The target was a YCII-related domain-containing protein.

Target sequence: MKYLLMIYASTEEWEALSESEHARMDADYEQLLADCTASGEWLAGDPLAGPPAGRAVRVRDGRTLVTDGPYLELKEHMAGYWLVDCESMDRAVEIAARFPDARHWGVEVRPLLGPGGAADDL

Starting minibinder sequence: LRRRGYRDVKVRPVRNKKTGEATFLVFYTFPEGYRSAFKIPIDDDELSRSMTDEELERIARAIERELNQ

Predicted complex (target, then binder):
Amino acid sequence: MKYLLMIYASTEEWEALSESEHARMDADYEQLLADCTASGEWLAGDPLAGPPAGRAVRVRDGRTLVTDGPYLELKEHMAGYWLVDCESMDRAVEIAARFPDARHWGVEVRPLLGPGGAADDL
Amino acid sequence: LRRRGYRDVKVRPVRNKKTGEATFLVFYTFPEGYRSAFKIPIDDDELSRSMTDEELERIARAIERELNQ
């Protein structure tokens, strides 16, 4: 079953972390990715540019409305994503808990609805 | 691989236990300080033996292409 892991962070808080905590976060990320690549569970993932690089787009009465920044203004923002294929939600939560971002901010786990999505079993 | 300010490039070999596919995970740090990675497929011979100069150059060019996109 496929799950989207939405990795949240605060840029300000991340910048305030010590060099040793950055190094620990990098090491934890590298080992987690290596493990999930070895297990075949990791499908894709990338970091995202910070919210100021984003655009929110709406269409109203045939007009395209574009604003700078994120669709939702939050203290913590989506800083990256992983797409994983694993056996259960419990396994996806285990993977998410290994993200260093989960101990500082958070990771949201959402099952995909399409072919191979967990919602077909619910 | 410092042309665009990427830092701390590290290569780690990994085998997918489900498919048997061998890859290099290429870790790097963006100028902003974020860590990321991408995969380069490799065959079993490249993983289990010393690489030739040609194989090393292929891998180096693949890394350069990904980081210069």

The structures and binding effects described here, however plausible, were all computed rather than measured.

The first round made two edits to the binder, L25F and S36T. Leu25, on the second strand, had rested against the target's Leu33, Ala34 and Thr37, and Ser36, on the third, against its Pro47. When it came to this pair, predicted binding to the target got worse. The binder could no longer be placed with confidence, so there were no new contacts to inspect. A phenyl ring may have been too bulky for the leucine's spot, though the threonine could also have been responsible. Both edits were dropped.

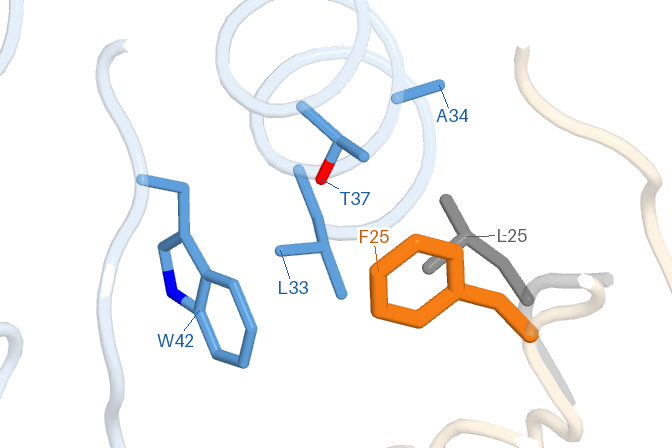
L25F, with the old side chain in gray, the new one in orange and the target's Leu33, Ala34, Thr37 and Trp42 in blue. The close-ups each come from a single predicted structure, whose polar contacts are dashed; some don't hold up in repeat predictions, and the text doesn't count them.

Next came K17F and G33V. The binder's Lys17, in a loop, had leaned on the target's Ala38 and shared a backbone hydrogen bond with it, while Gly33 had only grazed the target's Trp14. The model suggested that these edits left affinity lower than before. It offered no reliable arrangement of the complex. Putting a greasy ring in the loop or losing a flexible glycine might each have hurt, and the starting design remained the parent sequence.

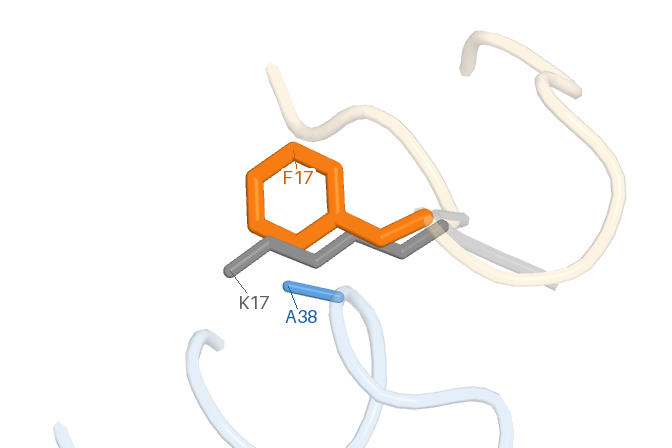
K17F beside the target's Ala38.

Round three combined T23V and F30L on the binder's second strand. Thr23 had brushed the target's Thr37, and Phe30 had sat against its Pro47. With these edits, the binder's predicted affinity rose. Val23 and Leu30 kept the same partners, while the binder's Arg35 settled against the target's Glu30 and Val14 came away from the target's Ala34. Valine suits a strand, and leucine may have fitted the proline more comfortably, but neither was tested alone. Both entered the parent sequence.

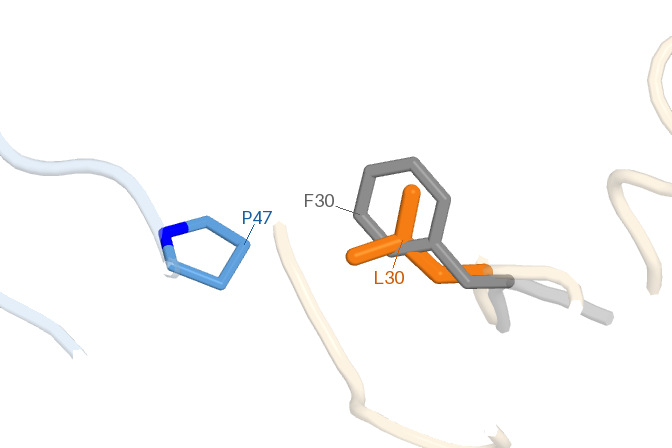
F30L beside the target's Pro47.

Round four tried N16Y and R35A. Asn16, on the first strand, had skimmed the target from Thr37 to Gly40. Arg35, on the third, had lain against the target's Asp26, Tyr29 and Glu30, forming a salt bridge with the glutamate. The thing to know about this pair was that it greatly weakened the modelled interaction. No trustworthy complex emerged. Removing a positive side chain from an acidic patch was a likely cause, although the added tyrosine could have contributed. Neither edit was kept.

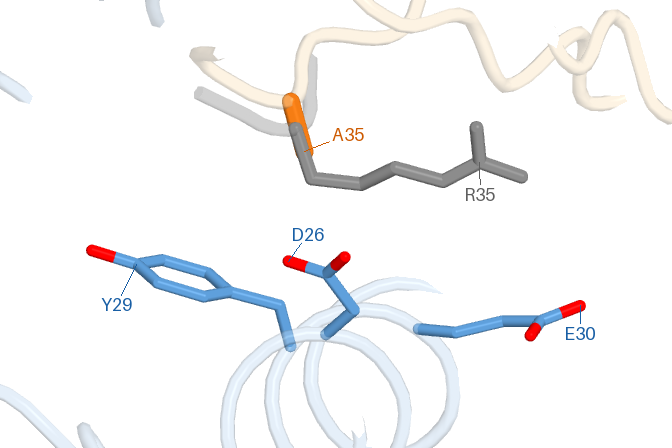
R35A with the target's Asp26, Tyr29 and Glu30.

Round five paired K17W, at the loop lysine beside the target's Ala38, with V23L, at the valine that brushed its Thr37. Now, when it came to these larger side chains, computed binding got worse. Trp17 preserved the backbone hydrogen bond and reached the target's Ser39 as well as Ala38, and Leu23 stayed on the fringe. The contacts did not explain the decline, and the parent sequence stood.

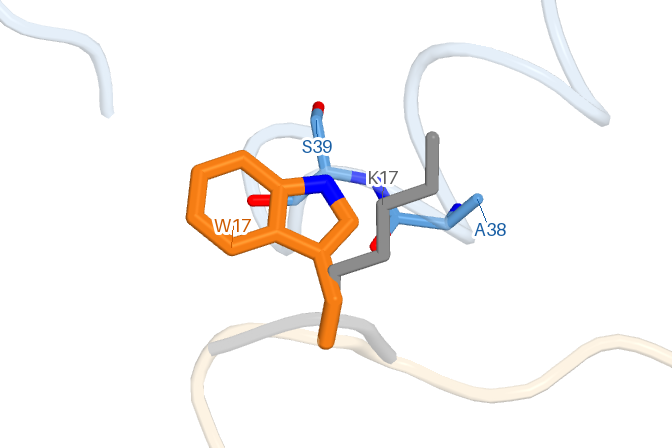
K17W with the target's Ala38 and Ser39.

Round six removed two charges through E32Q and R58A. The binder's Glu32 had sat in a loop just within reach of the target's Trp14, and Arg58, on its second helix, had made no lasting contact with the target. The model suggested that the pair left affinity higher than before. The contacts were unchanged. Shedding a negative charge near an acidic target might have helped, as might alanine's liking for helices, but the two could not be separated. Both edits were carried forward.

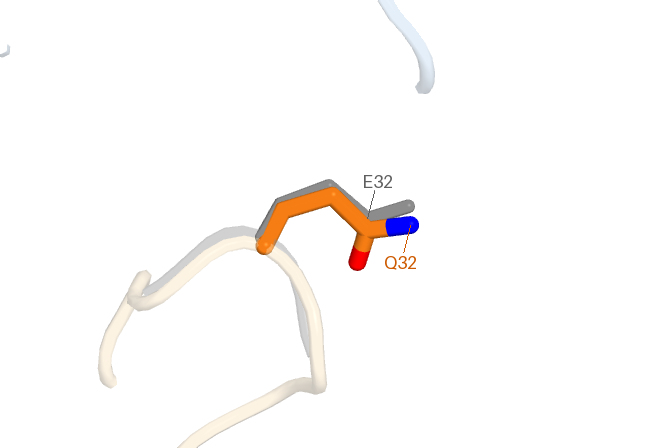
E32Q, with no target residue near enough to be drawn.

Round seven made the single edit S48A on the binder's first helix, where the serine had no regular partner on the target. With S48A, predicted affinity stayed about where it was. The alanine was similarly uninvolved, which probably explained the result. Elsewhere, the binder's Val14 and Phe27 picked up packing against the target's Ala34 and Tyr29, respectively, to no evident benefit. The edit was not adopted.

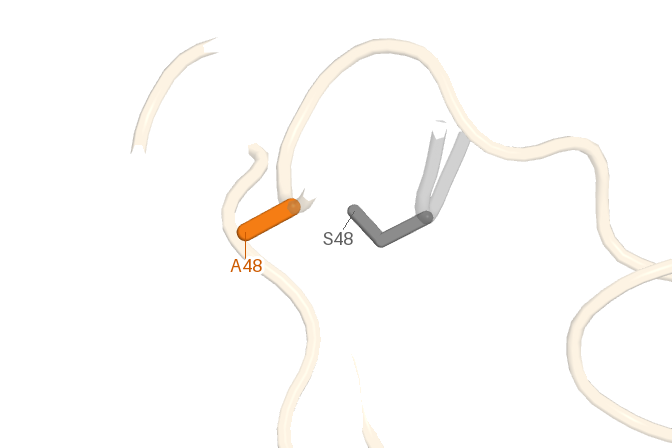
S48A, with the old binder overlaid on the new pose and no target residue close enough to show.

Round eight introduced two aspartates, K17D and L25D. Lys17 had met the target's Ala38, and Leu25 had covered Leu33, Ala34 and Thr37 on the same target helix. The thing to know here was that the edits weakened the predicted interaction. Asp17 retained the lysine's contacts. Asp25 lost Ala34 but still met the other two residues and hydrogen bonded to Thr37, as did the binder's Lys39. Those bonds may not have repaid the cost of pulling a charged group out of water onto a largely nonpolar surface, though Asp17 could have shared the blame. The pair was discarded.

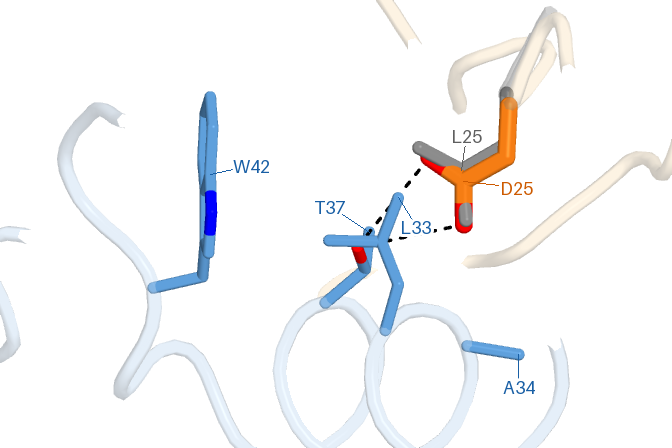
L25D with the target's Leu33, Ala34, Thr37 and Trp42.

Round nine tested L25E alone, replacing the same leucine over the target's Leu33, Ala34 and Thr37. When it came to glutamate, predicted binding got much worse. The model could not settle on a convincing placement for the binder. This time the loss belonged to one position, suggesting that this face of the target helix favored a hydrophobic partner over an acidic one. Leu25 stayed.

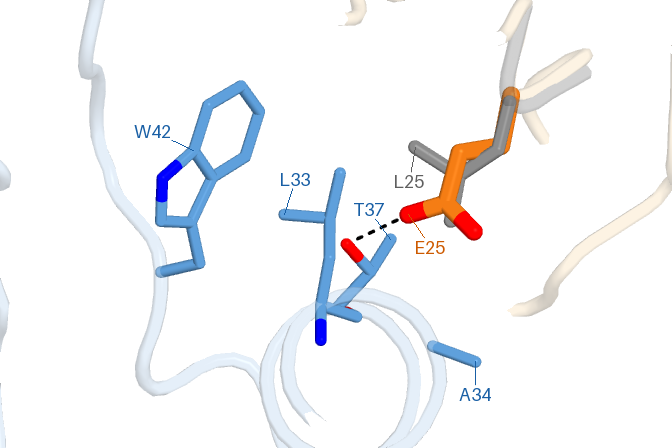
L25E with the target's Leu33, Ala34, Thr37 and Trp42.

Round ten brought K10R and Q32D. Lys10, on the binder's first strand, had formed a salt bridge with the target's Glu30, and Gln32 had lightly touched its Trp14. According to the model, these edits left affinity lower than before. Both new residues kept those contacts, but the binder's Arg35 slipped off the target's Tyr29. A penalty for restoring negative charge at position 32 would agree with round six, although neither round isolated it. The parent sequence was unchanged.

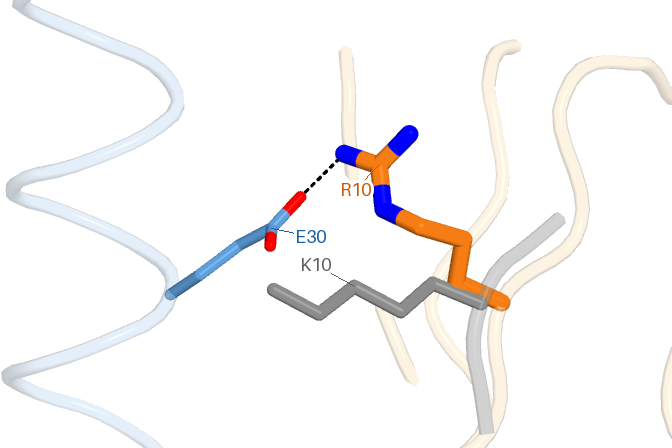
K10R beside the target's Glu30.

Round eleven made A37G on the third strand, where the alanine had made only glancing contact with the target's Tyr29, Leu33, Trp42 and Gly45. With A37G, the binder's computed affinity rose. The glycine had the same neighbors, and the binder's Lys39 gained a hydrogen bond to the backbone of the target's Trp42. Meanwhile, Arg12 and Arg35 gave up packing against the target's Ala34 and Tyr29, respectively. Removing the methyl group may have let the strand settle more comfortably against the target. Gly37 joined the parent sequence.

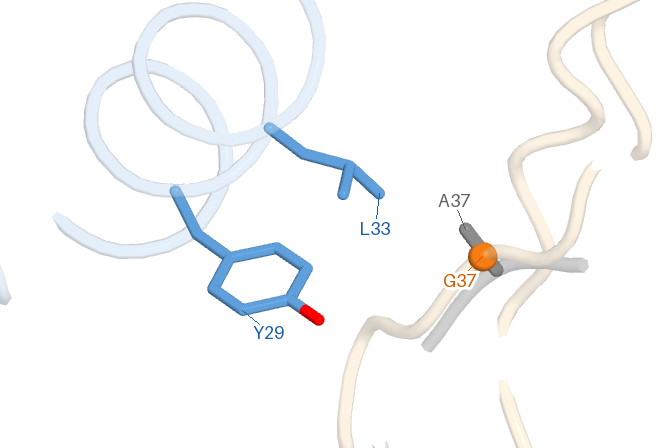
A37G with the target's Tyr29 and Leu33.

Round twelve combined Y34R and S50E. Tyr34, on the third strand, had rested on the target's Trp14, while Ser50, on the first helix, had no consistent target contact. The thing to know about these edits was that they left the predicted interaction more or less alone. Arg34 still lay against Trp14 and added a salt bridge to the target's Asp101, and Glu50 remained uninvolved. Surface salt bridges often earn little, since both charges already interact well with water, and that may have applied here. Neither edit was retained.

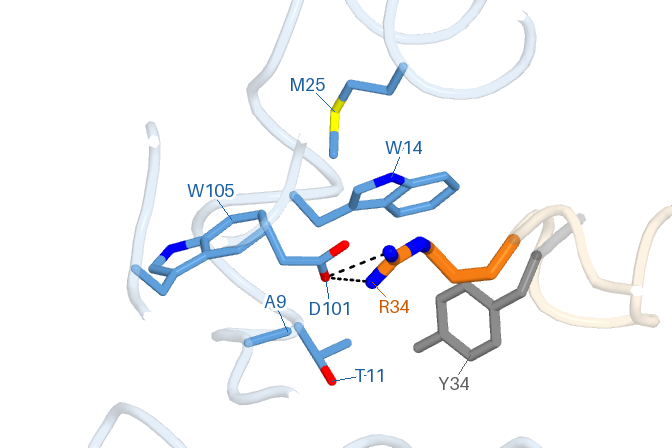
Y34R among target residues including Trp14, Met25, Asp101 and Trp105.

Round thirteen tried R15Y and Y34V. Arg15, on the first strand, had just reached the target's Ala38, and Tyr34 had again been resting on its Trp14. Now, when it came to this combination, modelled binding got far worse. Tyr15 made faint contact with the target's Thr37 and Ala38, as did Val34 with its Trp14 and Pro47. The looser contact with Trp14 was not necessarily the cause, since valine's branched shape or the replacement of Arg15 could have mattered more. Both edits were set aside.

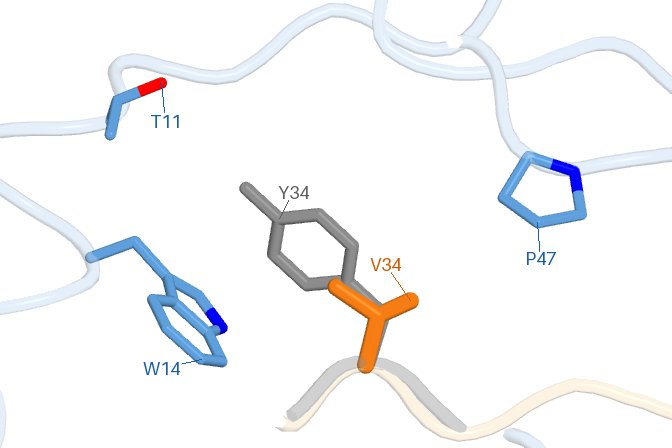
Y34V with the target's Thr11, Trp14 and Pro47.

Round fourteen changed two binder lysines with K10A and K17R. Lys10 had paired with the target's Glu30, and Lys17 had held its Ala38. The model suggested that the edits left affinity roughly where it was. Ala10 lost touch with the target, while Arg17 kept both the packing and the backbone hydrogen bond. The salt bridge from position 10 therefore looked dispensable, unless the arginine had offset its loss. The parent sequence kept both lysines.

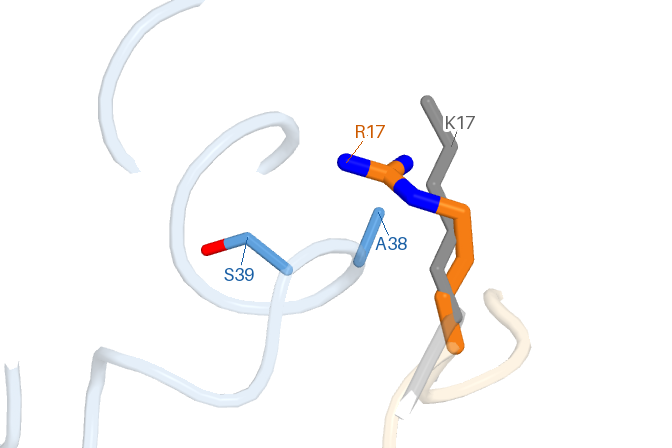
K17R with the target's Ala38 and Ser39.

Round fifteen reversed a charge with R35E. In the parent sequence, Arg35 had lain against the target's Asp26 and Glu30 and formed a salt bridge with the latter. With R35E, predicted affinity fell. Glu35 touched the same residues, now placing a negative charge close to two others. Repulsion and the lost salt bridge probably outweighed a new hydrogen bond from the backbone of the binder's Gly37 to the target's Tyr29. Arg35 was retained.

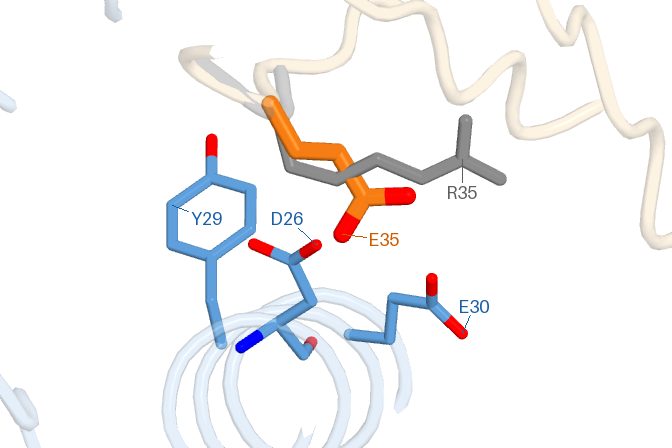
R35E with the target's Asp26, Tyr29 and Glu30.

Round sixteen introduced N16Q and G37Q. Asn16 had skirted the target from Thr37 to Gly40, and Gly37 had lain lightly over its Tyr29, Leu33, Trp42 and Gly45. The thing to know about these glutamines was that they sharply weakened the computed interaction. Gln16 only grazed the target's Thr37 and Ala38. Gln37 pressed against Tyr29, Leu33 and Trp42 and hydrogen bonded to Tyr29 and the Gly45 backbone, and the binder's Arg12 gained contacts too. However, Lys39 lost its hydrogen bond to the target's Trp42, and Arg35 its packing against the target's Glu30. A long side chain at position 37 may have made its own contacts at the expense of more useful ones, though N16Q could not be excluded. Both edits were dropped.

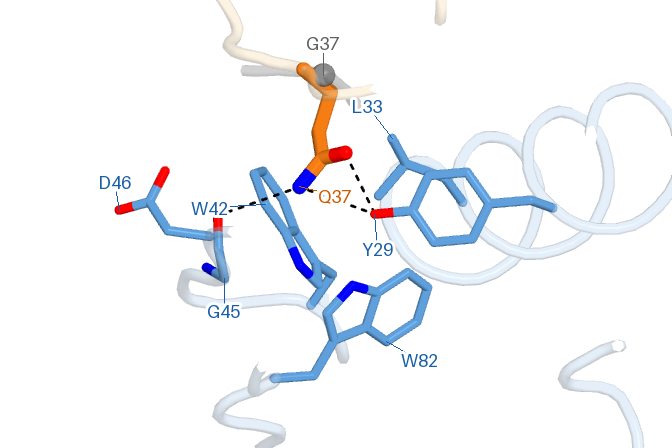
G37Q among target residues including Tyr29, Leu33, Trp42 and Gly45.

Round seventeen made Y34S alone, removing the ring that had rested on the target's Trp14. When it came to serine, predicted binding stayed about where it was. Ser34 scarcely reached the tryptophan, so that packing apparently contributed little. This also suggested that the large loss in round thirteen came from R15Y or something particular to valine. The edit was not kept.

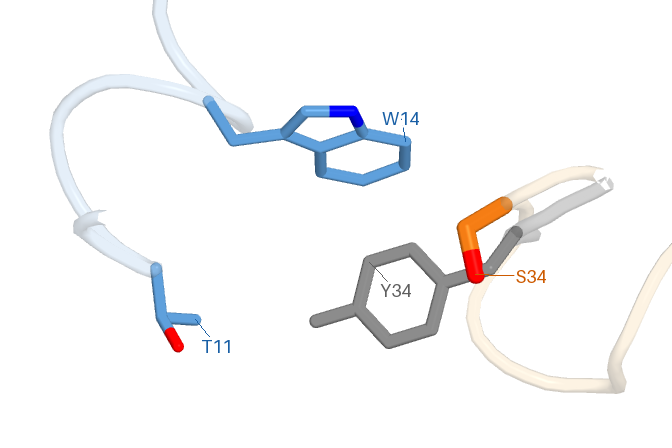
Y34S with the target's Thr11 and Trp14.

The best design overall was the parent sequence from round eleven, carrying T23V, F30L, E32Q, A37G and R58A. It was predicted to bind far better than the starting design, and its interface was modelled with confidence.

Final sequence: LRRRGYRDVKVRPVRNKKTGEAVFLVFYTLPQGYRSGFKIPIDDDELSRSMTDEELEAIARAIERELNQ

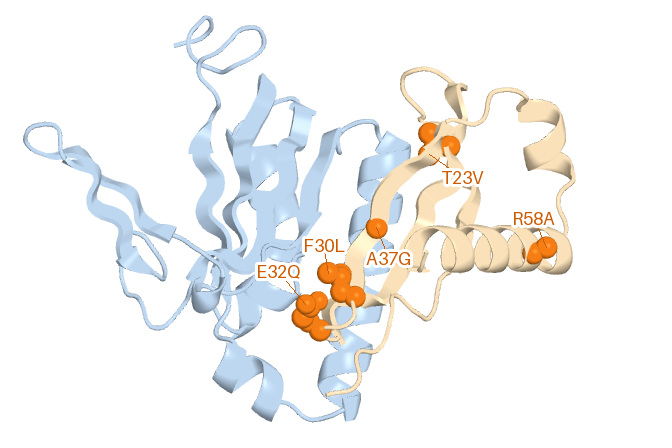
The final complex, with the target in pale blue, the binder in pale orange and the side chains that differ from the start as orange spheres.

The predictions favored a binder that matched both the nonpolar and the acidic parts of one target helix. The clearest preferences were for leucine at binder position 25, against the target's Leu33 and Ala34, for a positive arginine at 35, beside its Asp26 and Glu30, and for glycine at 37, which came with a hydrogen bond from Lys39 to the target's Trp42 backbone. Around these, the binder's Val14 and Phe27 supplied hydrophobic packing along the helix, Leu30 and Ser36 met the target's Pro47, and position 17 held the target's Ala38 through its backbone, faring best in designs with lysine or arginine there. Valine at 23, leucine at 30, neutral glutamine at 32 and alanine at 58 were favored too, though only as pairs of edits.

The salt bridge from binder position 10 and the ring at 34 appeared optional. The predictions argued against acidic residues at 25 and 35 and, less certainly, against aromatic rings at 17 or 25, a negative charge at 32 and a long side chain at 37, even one that added contacts.